Designing a minibinder against a putative pre-16S rRNA nuclease

The starting design is a 63-residue minibinder that lays two helices against a putative pre-16S rRNA nuclease from Bacteroidota, or possibly one domain of it.

Target sequence: MGIFLALDYGEKRTGLAVTDINKIIASGLTALSTIEVIPYLIKYCEKNFIEKIIIGYPKKYNNTESQVETKIKDFIKKLNLSLPKIPVVRHDERFTSKIASNVILESGVGKRKRQDKLLVDKVSATILLQSYLYTRNNI

Starting binder sequence: NEEEERKELGKKLEKENAAQIYKHFRDFMKILEKGEFTEEVGEEYLSKVLKLLVMYEIAKAMQ

Modelled complex:
């Protein structure tokens, strides 16, 4: 029995979050340049058992979804080739994204320096994963 | 020193936020098991937990 790992995919940067073994609490793992994600996961899986990878859908503003979604689908193909035993699922967090944006704004995270942006990436991945845990248990 | 005090505060806040998240999750599971879930219950749970998750990540960053 392994953990869940979420990727908050971005073209340049990707946030990573993982669950505890009981899949109750999501927590930030790291934030990486997107090109580094698959090599990182290959190495991470040498010592950790990922049961499922969760990837969000792109934000749906002004029809830019198709370009980002195409890149996500290409990324998933590469991920499946590299880690074929780990299922990948997509999670739509539209319900939680407005709540999450307001919470991040109220916290002041991301206003100060570039290291705050890496924290924002981790927080976003954490929220994606916690949202998945919520819907998984609700359904 | 100031850095060690910040790290120790970060560790304390991390544990407290995680414990509260766990408690809210267990309370939410009890509601689901009883069939008492509503959209308002779900929004209340997520609002509380997401705020705690932000603070939890900030506490980790303090370390």
């Amino acid at each position: 029995m392994g953990i869940f790992l979420a990727l908050d995919y971005g073209e340049k940067r990707t946030g990573l979050a993982v669950t505890d073994i009981n899949k109750i609490i999501a927590s930030g793992l790291t934030a990486l340049s997107t090109i580094e994600v698959i090599p990182y996961l290959i190495k991470y899986c040498e010592k950790n058992f990922i049961e499922k990878i969760i990837i969000g859908y792109p934000k749906k503003y002004n029809n830019t979804e198709s370009q980002v979604e195409t890149k996500i689908k290409d990324f998933i193909k590469k991920l499946n080739l590299s880690l074929p035993k780990i299922p990948v699922v997509r999670h739509d967090e539209r319900f939680t994204s407005k709540i999450a944006s307001n919470v991040i704004l109220e916290s002041g995270v991301g206003k100060r320096k570039r290291q705050d942006k890496l924290l924002v990436d981790k927080v976003s991945a954490t929220i994606l994963l916690q949202s998945y845990l919520y819907t998984r248990n609700n359904i | 020193n100031e850095e060690e005090e910040r790290k120790e505060l970060g560790k304390k806040l991390e544990k407290e936020n995680a414990a509260q998240i766990y408690k809210h999750f267990r309370d939410f599971m009890k509601i689901l098991e009883k069939g008492e879930f509503t959209e308002e219950v779900g929004e209340e749970y997520l609002s509380k937990v997401l705020k705690l998750l932000v603070m939890y990540e900030i506490a980790k960053a303090m370390q």

The binder's first helix rests on the target's Ile24 and Ile25 and reaches Tyr134, Asn137 and Asn138. Its second helix runs along a largely nonpolar surface that includes the target's Ile99, Val103 and Ile127, ending near the strand that carries Ser27 and Gly28. All structures and binding effects described here are computed by a model, not measured in a laboratory. Each round alters the parent, the best design so far.

Round 1. The binder's Leu50, which packs against the target's Ile99 and Ile127, changes to Trp. Computed binding goes down, and the model cannot place the variant confidently. The double ring of tryptophan may be too bulky for this nonpolar site.

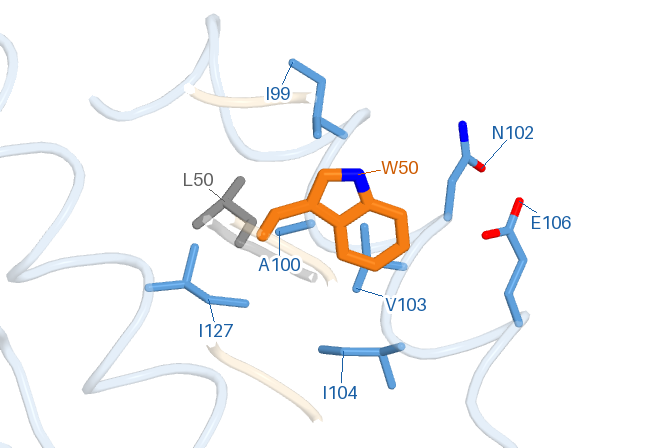
Leu50 to Trp, overlaid on the parent's pose near Ile99, Val103 and Ile127, with the old side chain gray, the new one orange and target residues blue. These views use one predicted model apiece and draw its polar contacts as dashes; the text goes by what most predictions agree on, which may be fewer bonds.

Round 2. The binder's Glu39, on the second helix with no steady target contact, changes to Phe. The variant ranks lower and has no reliable pose. The contacts offer no explanation.

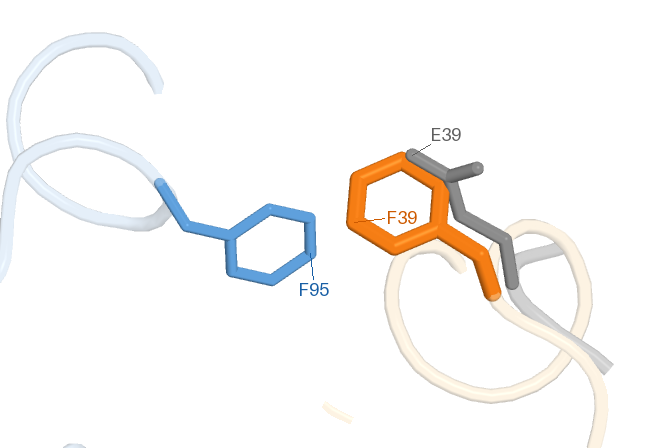
Glu39 to Phe, overlaid on the parent's pose near the target's Phe95.

Round 3. Two binder residues change: Leu32 to Ala and Glu57 to Tyr. Leu32 touches the target's Asn137 and Asn138, while Glu57 lies against Val123 and hydrogen-bonds to Thr126 and the Gly28 backbone. Predicted affinity falls, and the docking becomes uncertain. Lost packing or lost hydrogen bonds could be responsible, and this round cannot separate them.

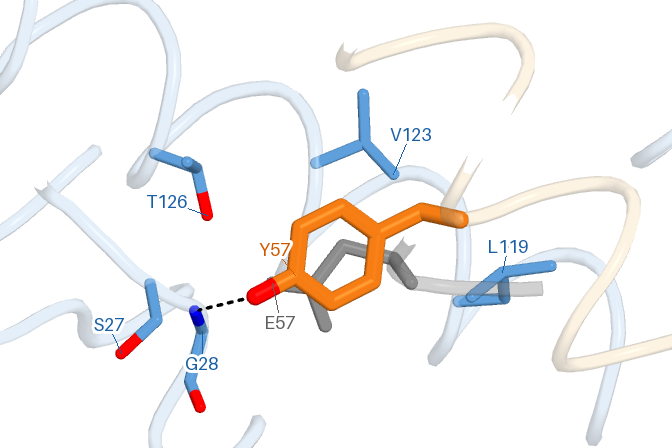
Glu57 to Tyr among the target's Gly28, Val123 and Thr126.

Round 4. Gly42, where the binder's second helix grazes the target's Tyr134, changes to Asn. The change is predicted to be damaging and leaves no dependable pose. There may be little room for a side chain here.

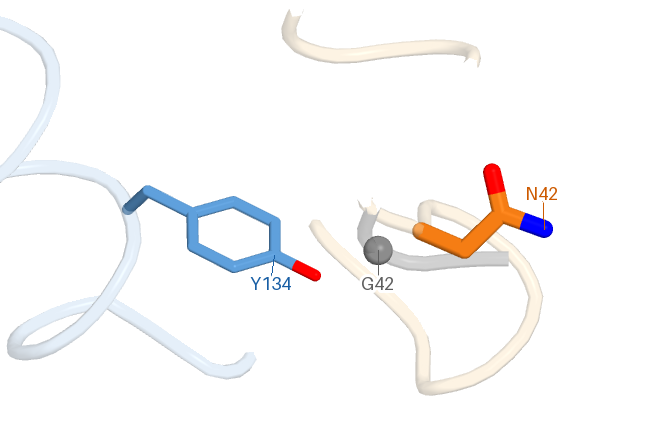
Gly42 to Asn beside the target's Tyr134.

Round 5. The binder's Leu50, set against the target's Ile99 and Ile127, changes to Ala. The variant comes out behind in the prediction, with its placement unresolved. A methyl group is probably too short to reach both isoleucines.

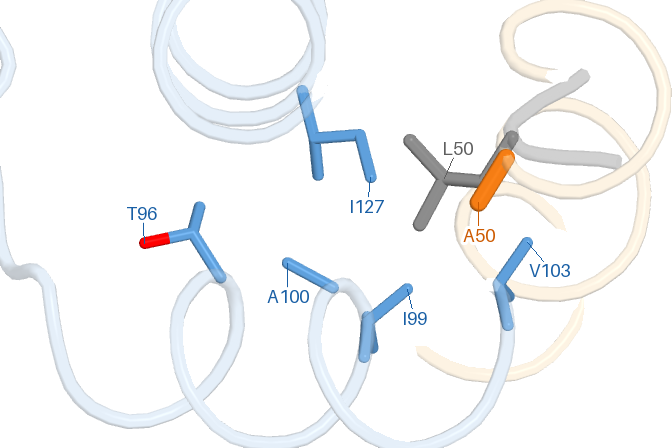
Leu50 to Ala facing the target's Ile99 and Ile127.

Round 6. The binder's Glu57 changes to Tyr, this time alone, at its contact with the target's Gly28, Val123 and Thr126. Computed binding goes down, with no convincing pose. This change is thus harmful even without Ala32, perhaps because a rigid ring cannot reproduce the carboxylate's hydrogen bonds.

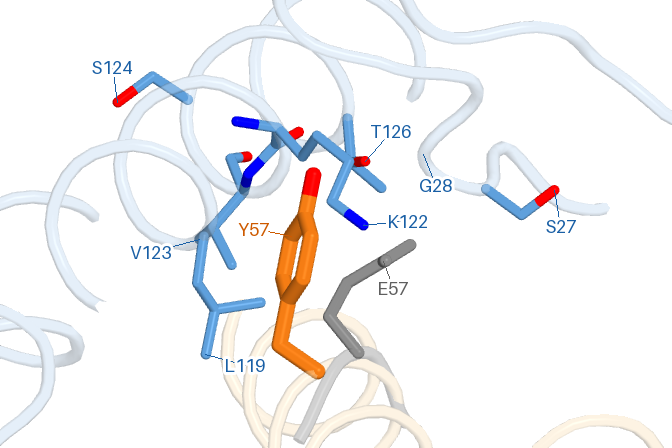
Glu57 to Tyr, overlaid on the parent's pose near the target's Gly28, Val123 and Thr126.

Round 7. The binder's Glu57, hydrogen-bonded to the target's Gly28 and Thr126, changes to Ser. The variant ranks lower, and its position is uncertain. Serine can form hydrogen bonds but likely lacks the reach needed here.

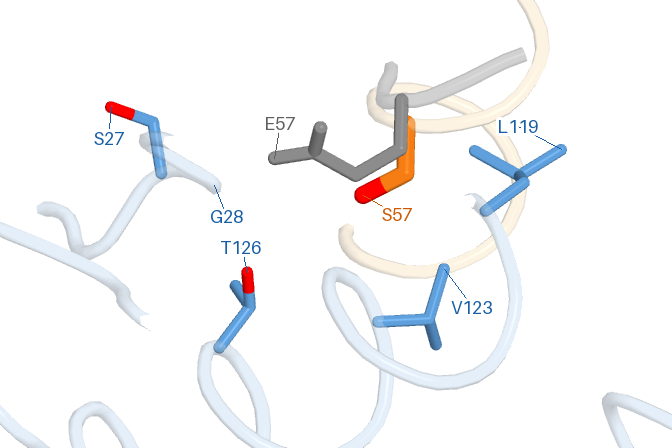
Glu57 to Ser near the target's Gly28 and Thr126.

Round 8. The binder's Leu50 changes to Val at its contact with the target's Ile99 and Ile127. Predicted affinity falls, and no trustworthy pose emerges. Nonpolar character alone seems insufficient: valine is shorter than leucine and less suited to a helix.

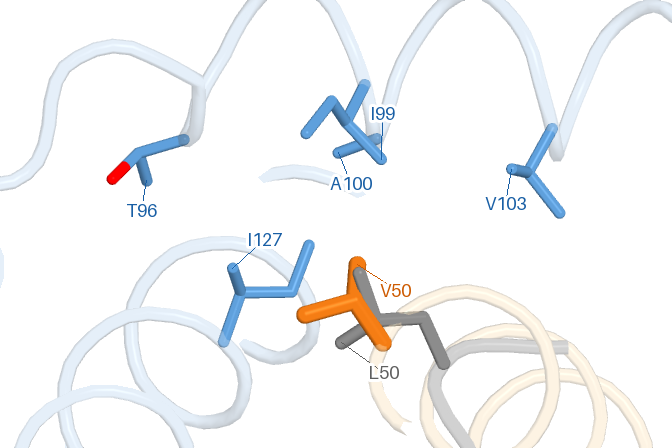
Leu50 to Val facing the target's Ile99 and Ile127.

Round 9. Arg26, on the binder's first helix without a lasting target contact, changes to Asn. The change is predicted to be tolerated, ranking about level with the parent, and is not kept. Asparagine also stays clear of the target, which likely explains the indifference.

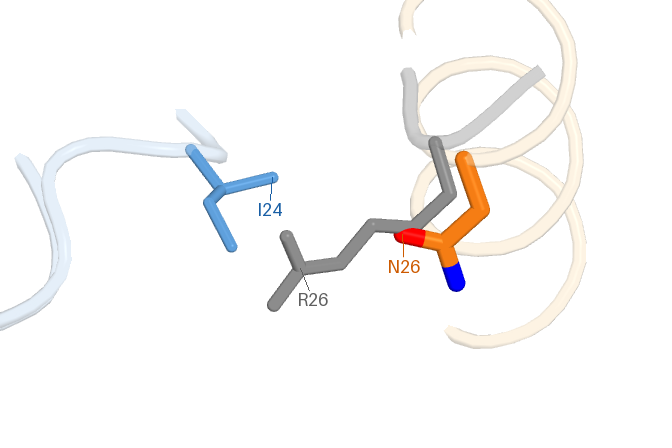
Arg26 to Asn near the target's Ile24.

Round 10. The binder's Val54, which rests on the target's Val103, changes to Gln. Computed binding goes down, and the model settles on no firm pose. A polar amide is probably a poor partner for this nonpolar patch.

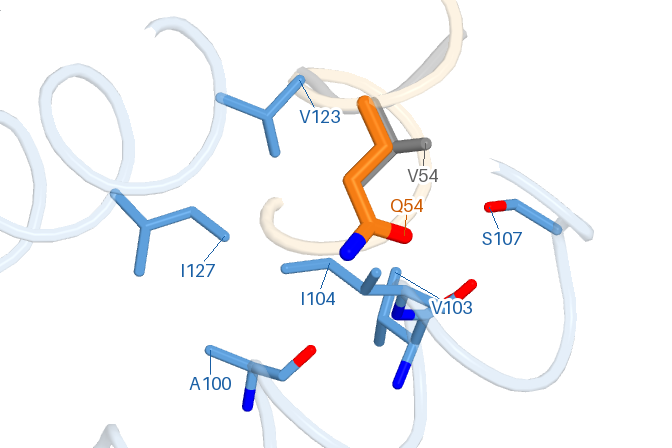
Val54 to Gln, overlaid on the parent's pose near the target's Val103, Val123 and Ile127.

Round 11. The binder's Glu57, which meets the target's Gly28, Val123 and Thr126, changes to Val. The variant comes out behind in the prediction and cannot be placed reliably. Valine's side chain forms no hydrogen bonds, which strengthens the case that glutamate's matter.

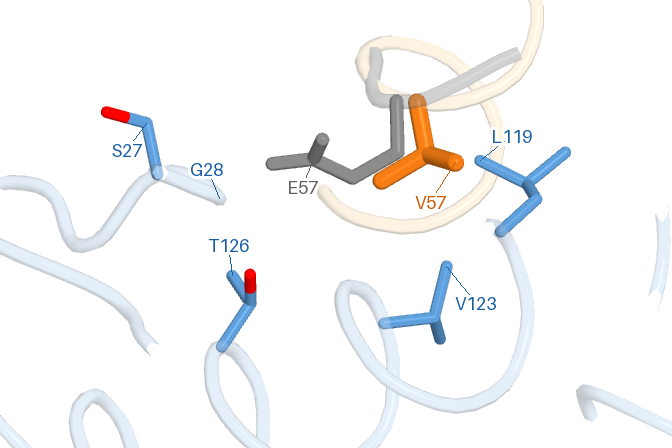
Glu57 to Val, overlaid on the parent's pose near the target's Gly28, Val123 and Thr126.

Round 12. Phe25, on the binder's first helix against the target's Ile24 and Asn137, changes to His. Predicted affinity rises sharply, and this variant becomes the parent. His25 keeps Ile24 and leaves Asn137. Elsewhere, the binder's Glu43 gains Ile99, Leu50 shifts from Ile99 to Ala100 and Val103, and Glu57 loses its bond to Thr126. The smaller, more polar ring may let the binder seat differently, though the contacts do not explain so large a gain.

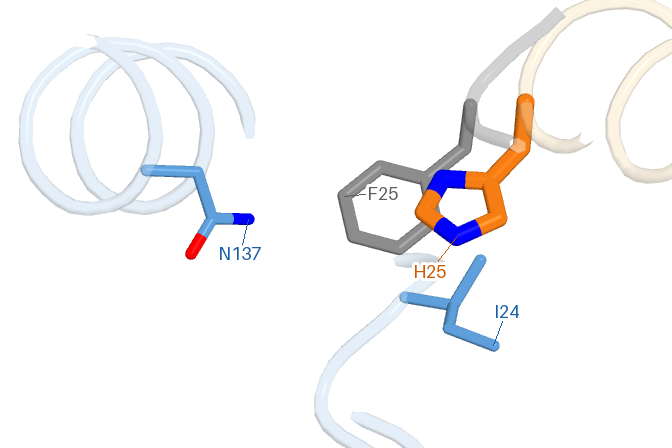
Phe25 to His beside the target's Ile24 and Asn137.

Round 13. The binder's Tyr45, which packs against the target's Tyr134, changes to Leu. Computed binding goes down steeply. Leu45 only brushes Tyr134, and the binder's Leu50 loses Ala100, although Ile58 gains Val109. A broad aromatic side chain appears to cover the target's tyrosine much better than leucine can.

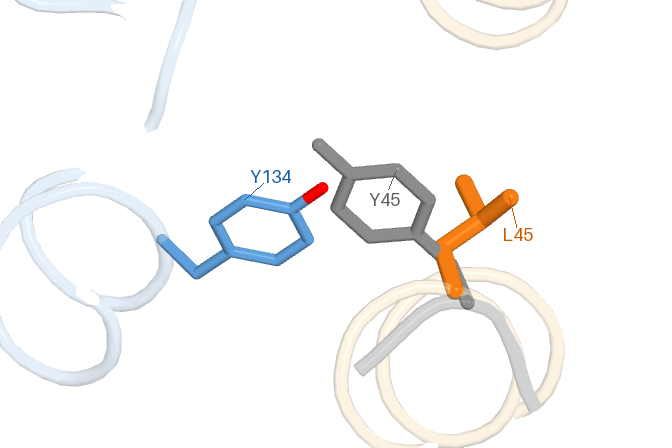
Tyr45 to Leu beside the target's Tyr134.

Round 14. The binder's Val49 changes to Leu and Glu57 to Asp. Val49 touches the target's Gln130, while Glu57 bonds to the Gly28 backbone and touches Val123. The pair ranks lower. Leu49 keeps Gln130, and Asp57 bonds to Gly28 and Thr126 but leaves Val123, which the binder's Val54 picks up. The binder's Tyr22 loses Ile24, and Leu50 loses Ala100. The shorter acid may pull the binder out of position, but neither change is isolated.

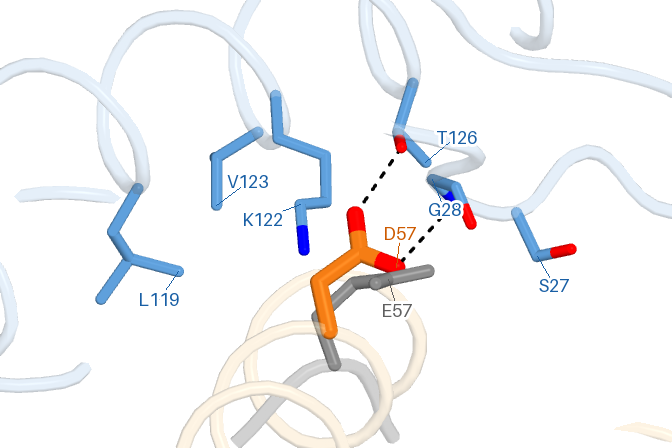
Glu57 to Asp among the target's Gly28, Val123 and Thr126.

Round 15. Ala61, near the end of the binder's second helix and in faint contact with the target's Leu119, changes to Ile. Predicted affinity falls. Ile61 does pack against Leu119, so the contacts do not explain the loss. Isoleucine's weaker preference for helices may contribute.

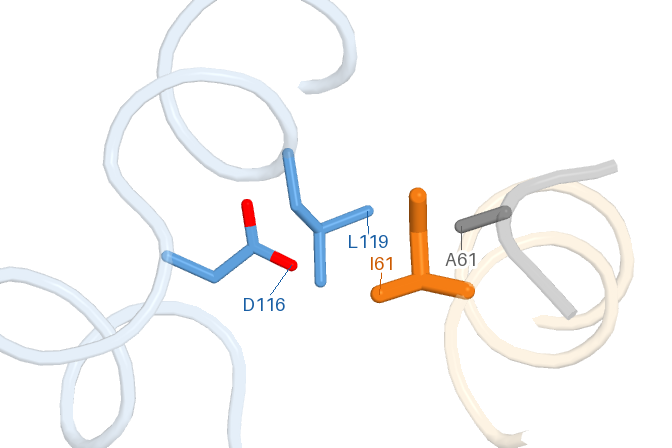
Ala61 to Ile near the target's Asp116 and Leu119.

Round 16. The binder's Tyr56, lying against the target's Ser27, changes to Met. The change is predicted to be advantageous and is carried forward. Met56 makes no steady contact, but the binder's Ile58 gains the target's Val109. A slimmer, flexible side chain may let this end of the helix settle better.

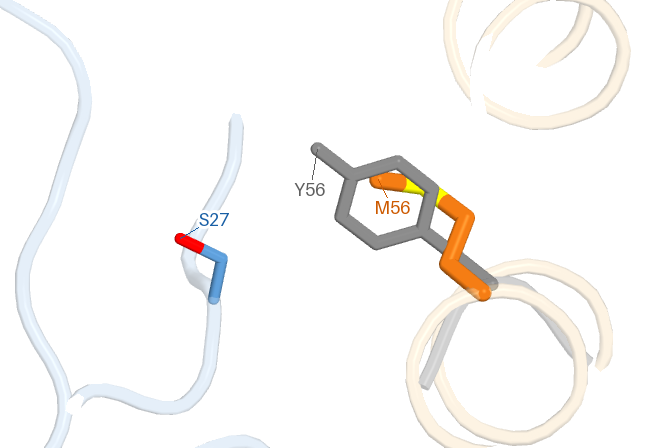
Tyr56 to Met near the target's Ser27.

Round 17. The binder's Glu39, still without a stable target contact, changes to Leu. Computed binding is essentially unchanged, and the parent stays. Leu39 does not engage the target either, so its nonpolar surface apparently adds nothing.

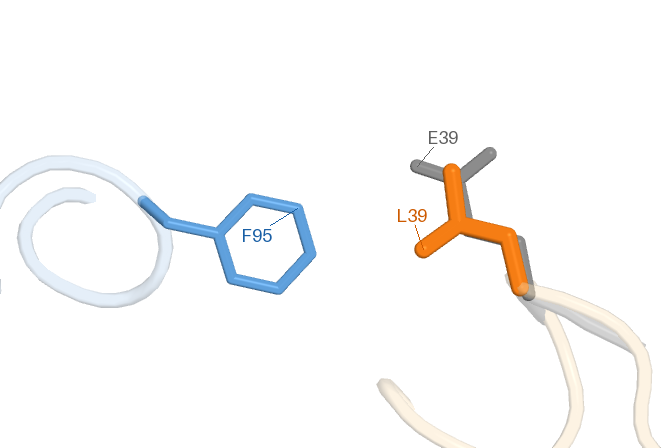
Glu39 to Leu near the target's Phe95.

Round 18. The binder's Phe28 changes to Val and Leu50 to Phe. Phe28 skims the target's Tyr134, while Leu50 touches Ala100, Val103, Ile127 and Gln130. The pair comes out ahead in the prediction and forms the new parent. Val28 has no steady contact, whereas Phe50 keeps leucine's partners and adds Thr96, Ile99 and Ser131. The binder's Phe37 also gains Tyr134, and Met56 gains Ser27. A single ring plausibly fills the site that tryptophan may have crowded, but the parent differs from that of round 1, and neither change can take sole credit.

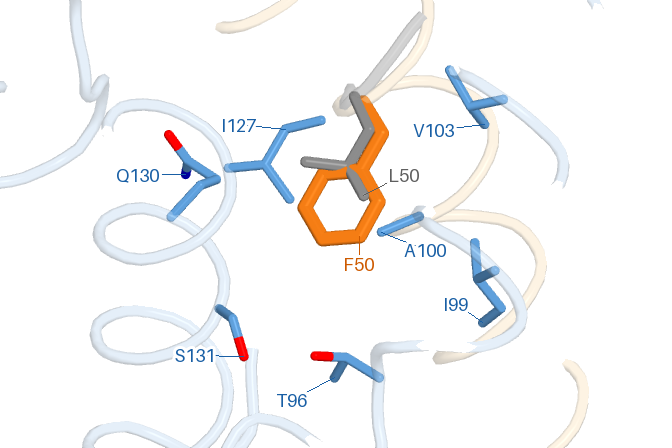
Leu50 to Phe among the target's Thr96, Ile99, Ala100, Val103, Ile127, Gln130 and Ser131.

Round 19. The binder's Tyr22, which hydrogen-bonds to the target's Asp20 and packs against Ile24 and Ile25, changes to Pro. The variant ranks lower. Pro22 retains only Ile25, and the binder's Met56 loses Ser27. Proline lacks tyrosine's hydroxyl and reach, and it may also distort the first helix.

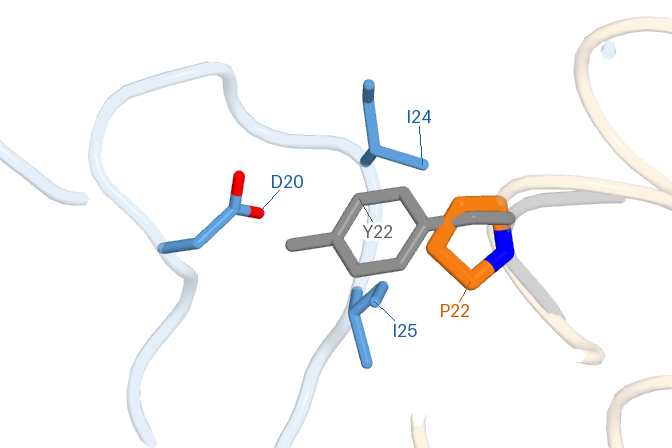
Tyr22 to Pro beside the target's Asp20, Ile24 and Ile25.

The best design is that of round 18, carrying Phe25 to His, Phe28 to Val, Leu50 to Phe and Tyr56 to Met. It ranks far higher than the start, and its interface is predicted with confidence.

Final binder sequence: NEEEERKELGKKLEKENAAQIYKHHRDVMKILEKGEFTEEVGEEYLSKVFKLLVMMEIAKAMQ

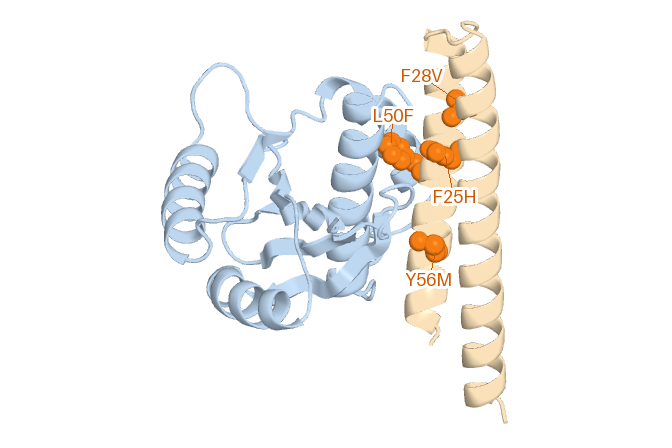
The final complex, with the target pale blue, the binder pale orange and the side chains that differ from the start as orange spheres.

Against this target, the predictions favor a well-fitted nonpolar side chain at binder position 50, facing the target's Ile99, Ala100, Val103 and Ile127. Leu serves, and Phe comes out ahead when paired with Val28. They favor Tyr45 against the target's Tyr134, Glu57 reaching the Gly28 backbone, and Tyr22 bonded to Asp20 while covering Ile24 and Ile25. Beside these anchors they prefer the smaller His at 25 and flexible Met at 56 to large aromatic rings, along with nonpolar Val at 54 and small residues at 42 and 61.

The predictions disfavor Trp, Ala or Val at binder position 50, Leu at 45, Pro at 22, Gln at 54, and Tyr, Ser or Val at 57. Positions 26 and 39 make no steady contact and yield no computed gain, with Phe at 39 predicted to be damaging. Nor does an added contact ensure higher predicted affinity, as Ile61 shows.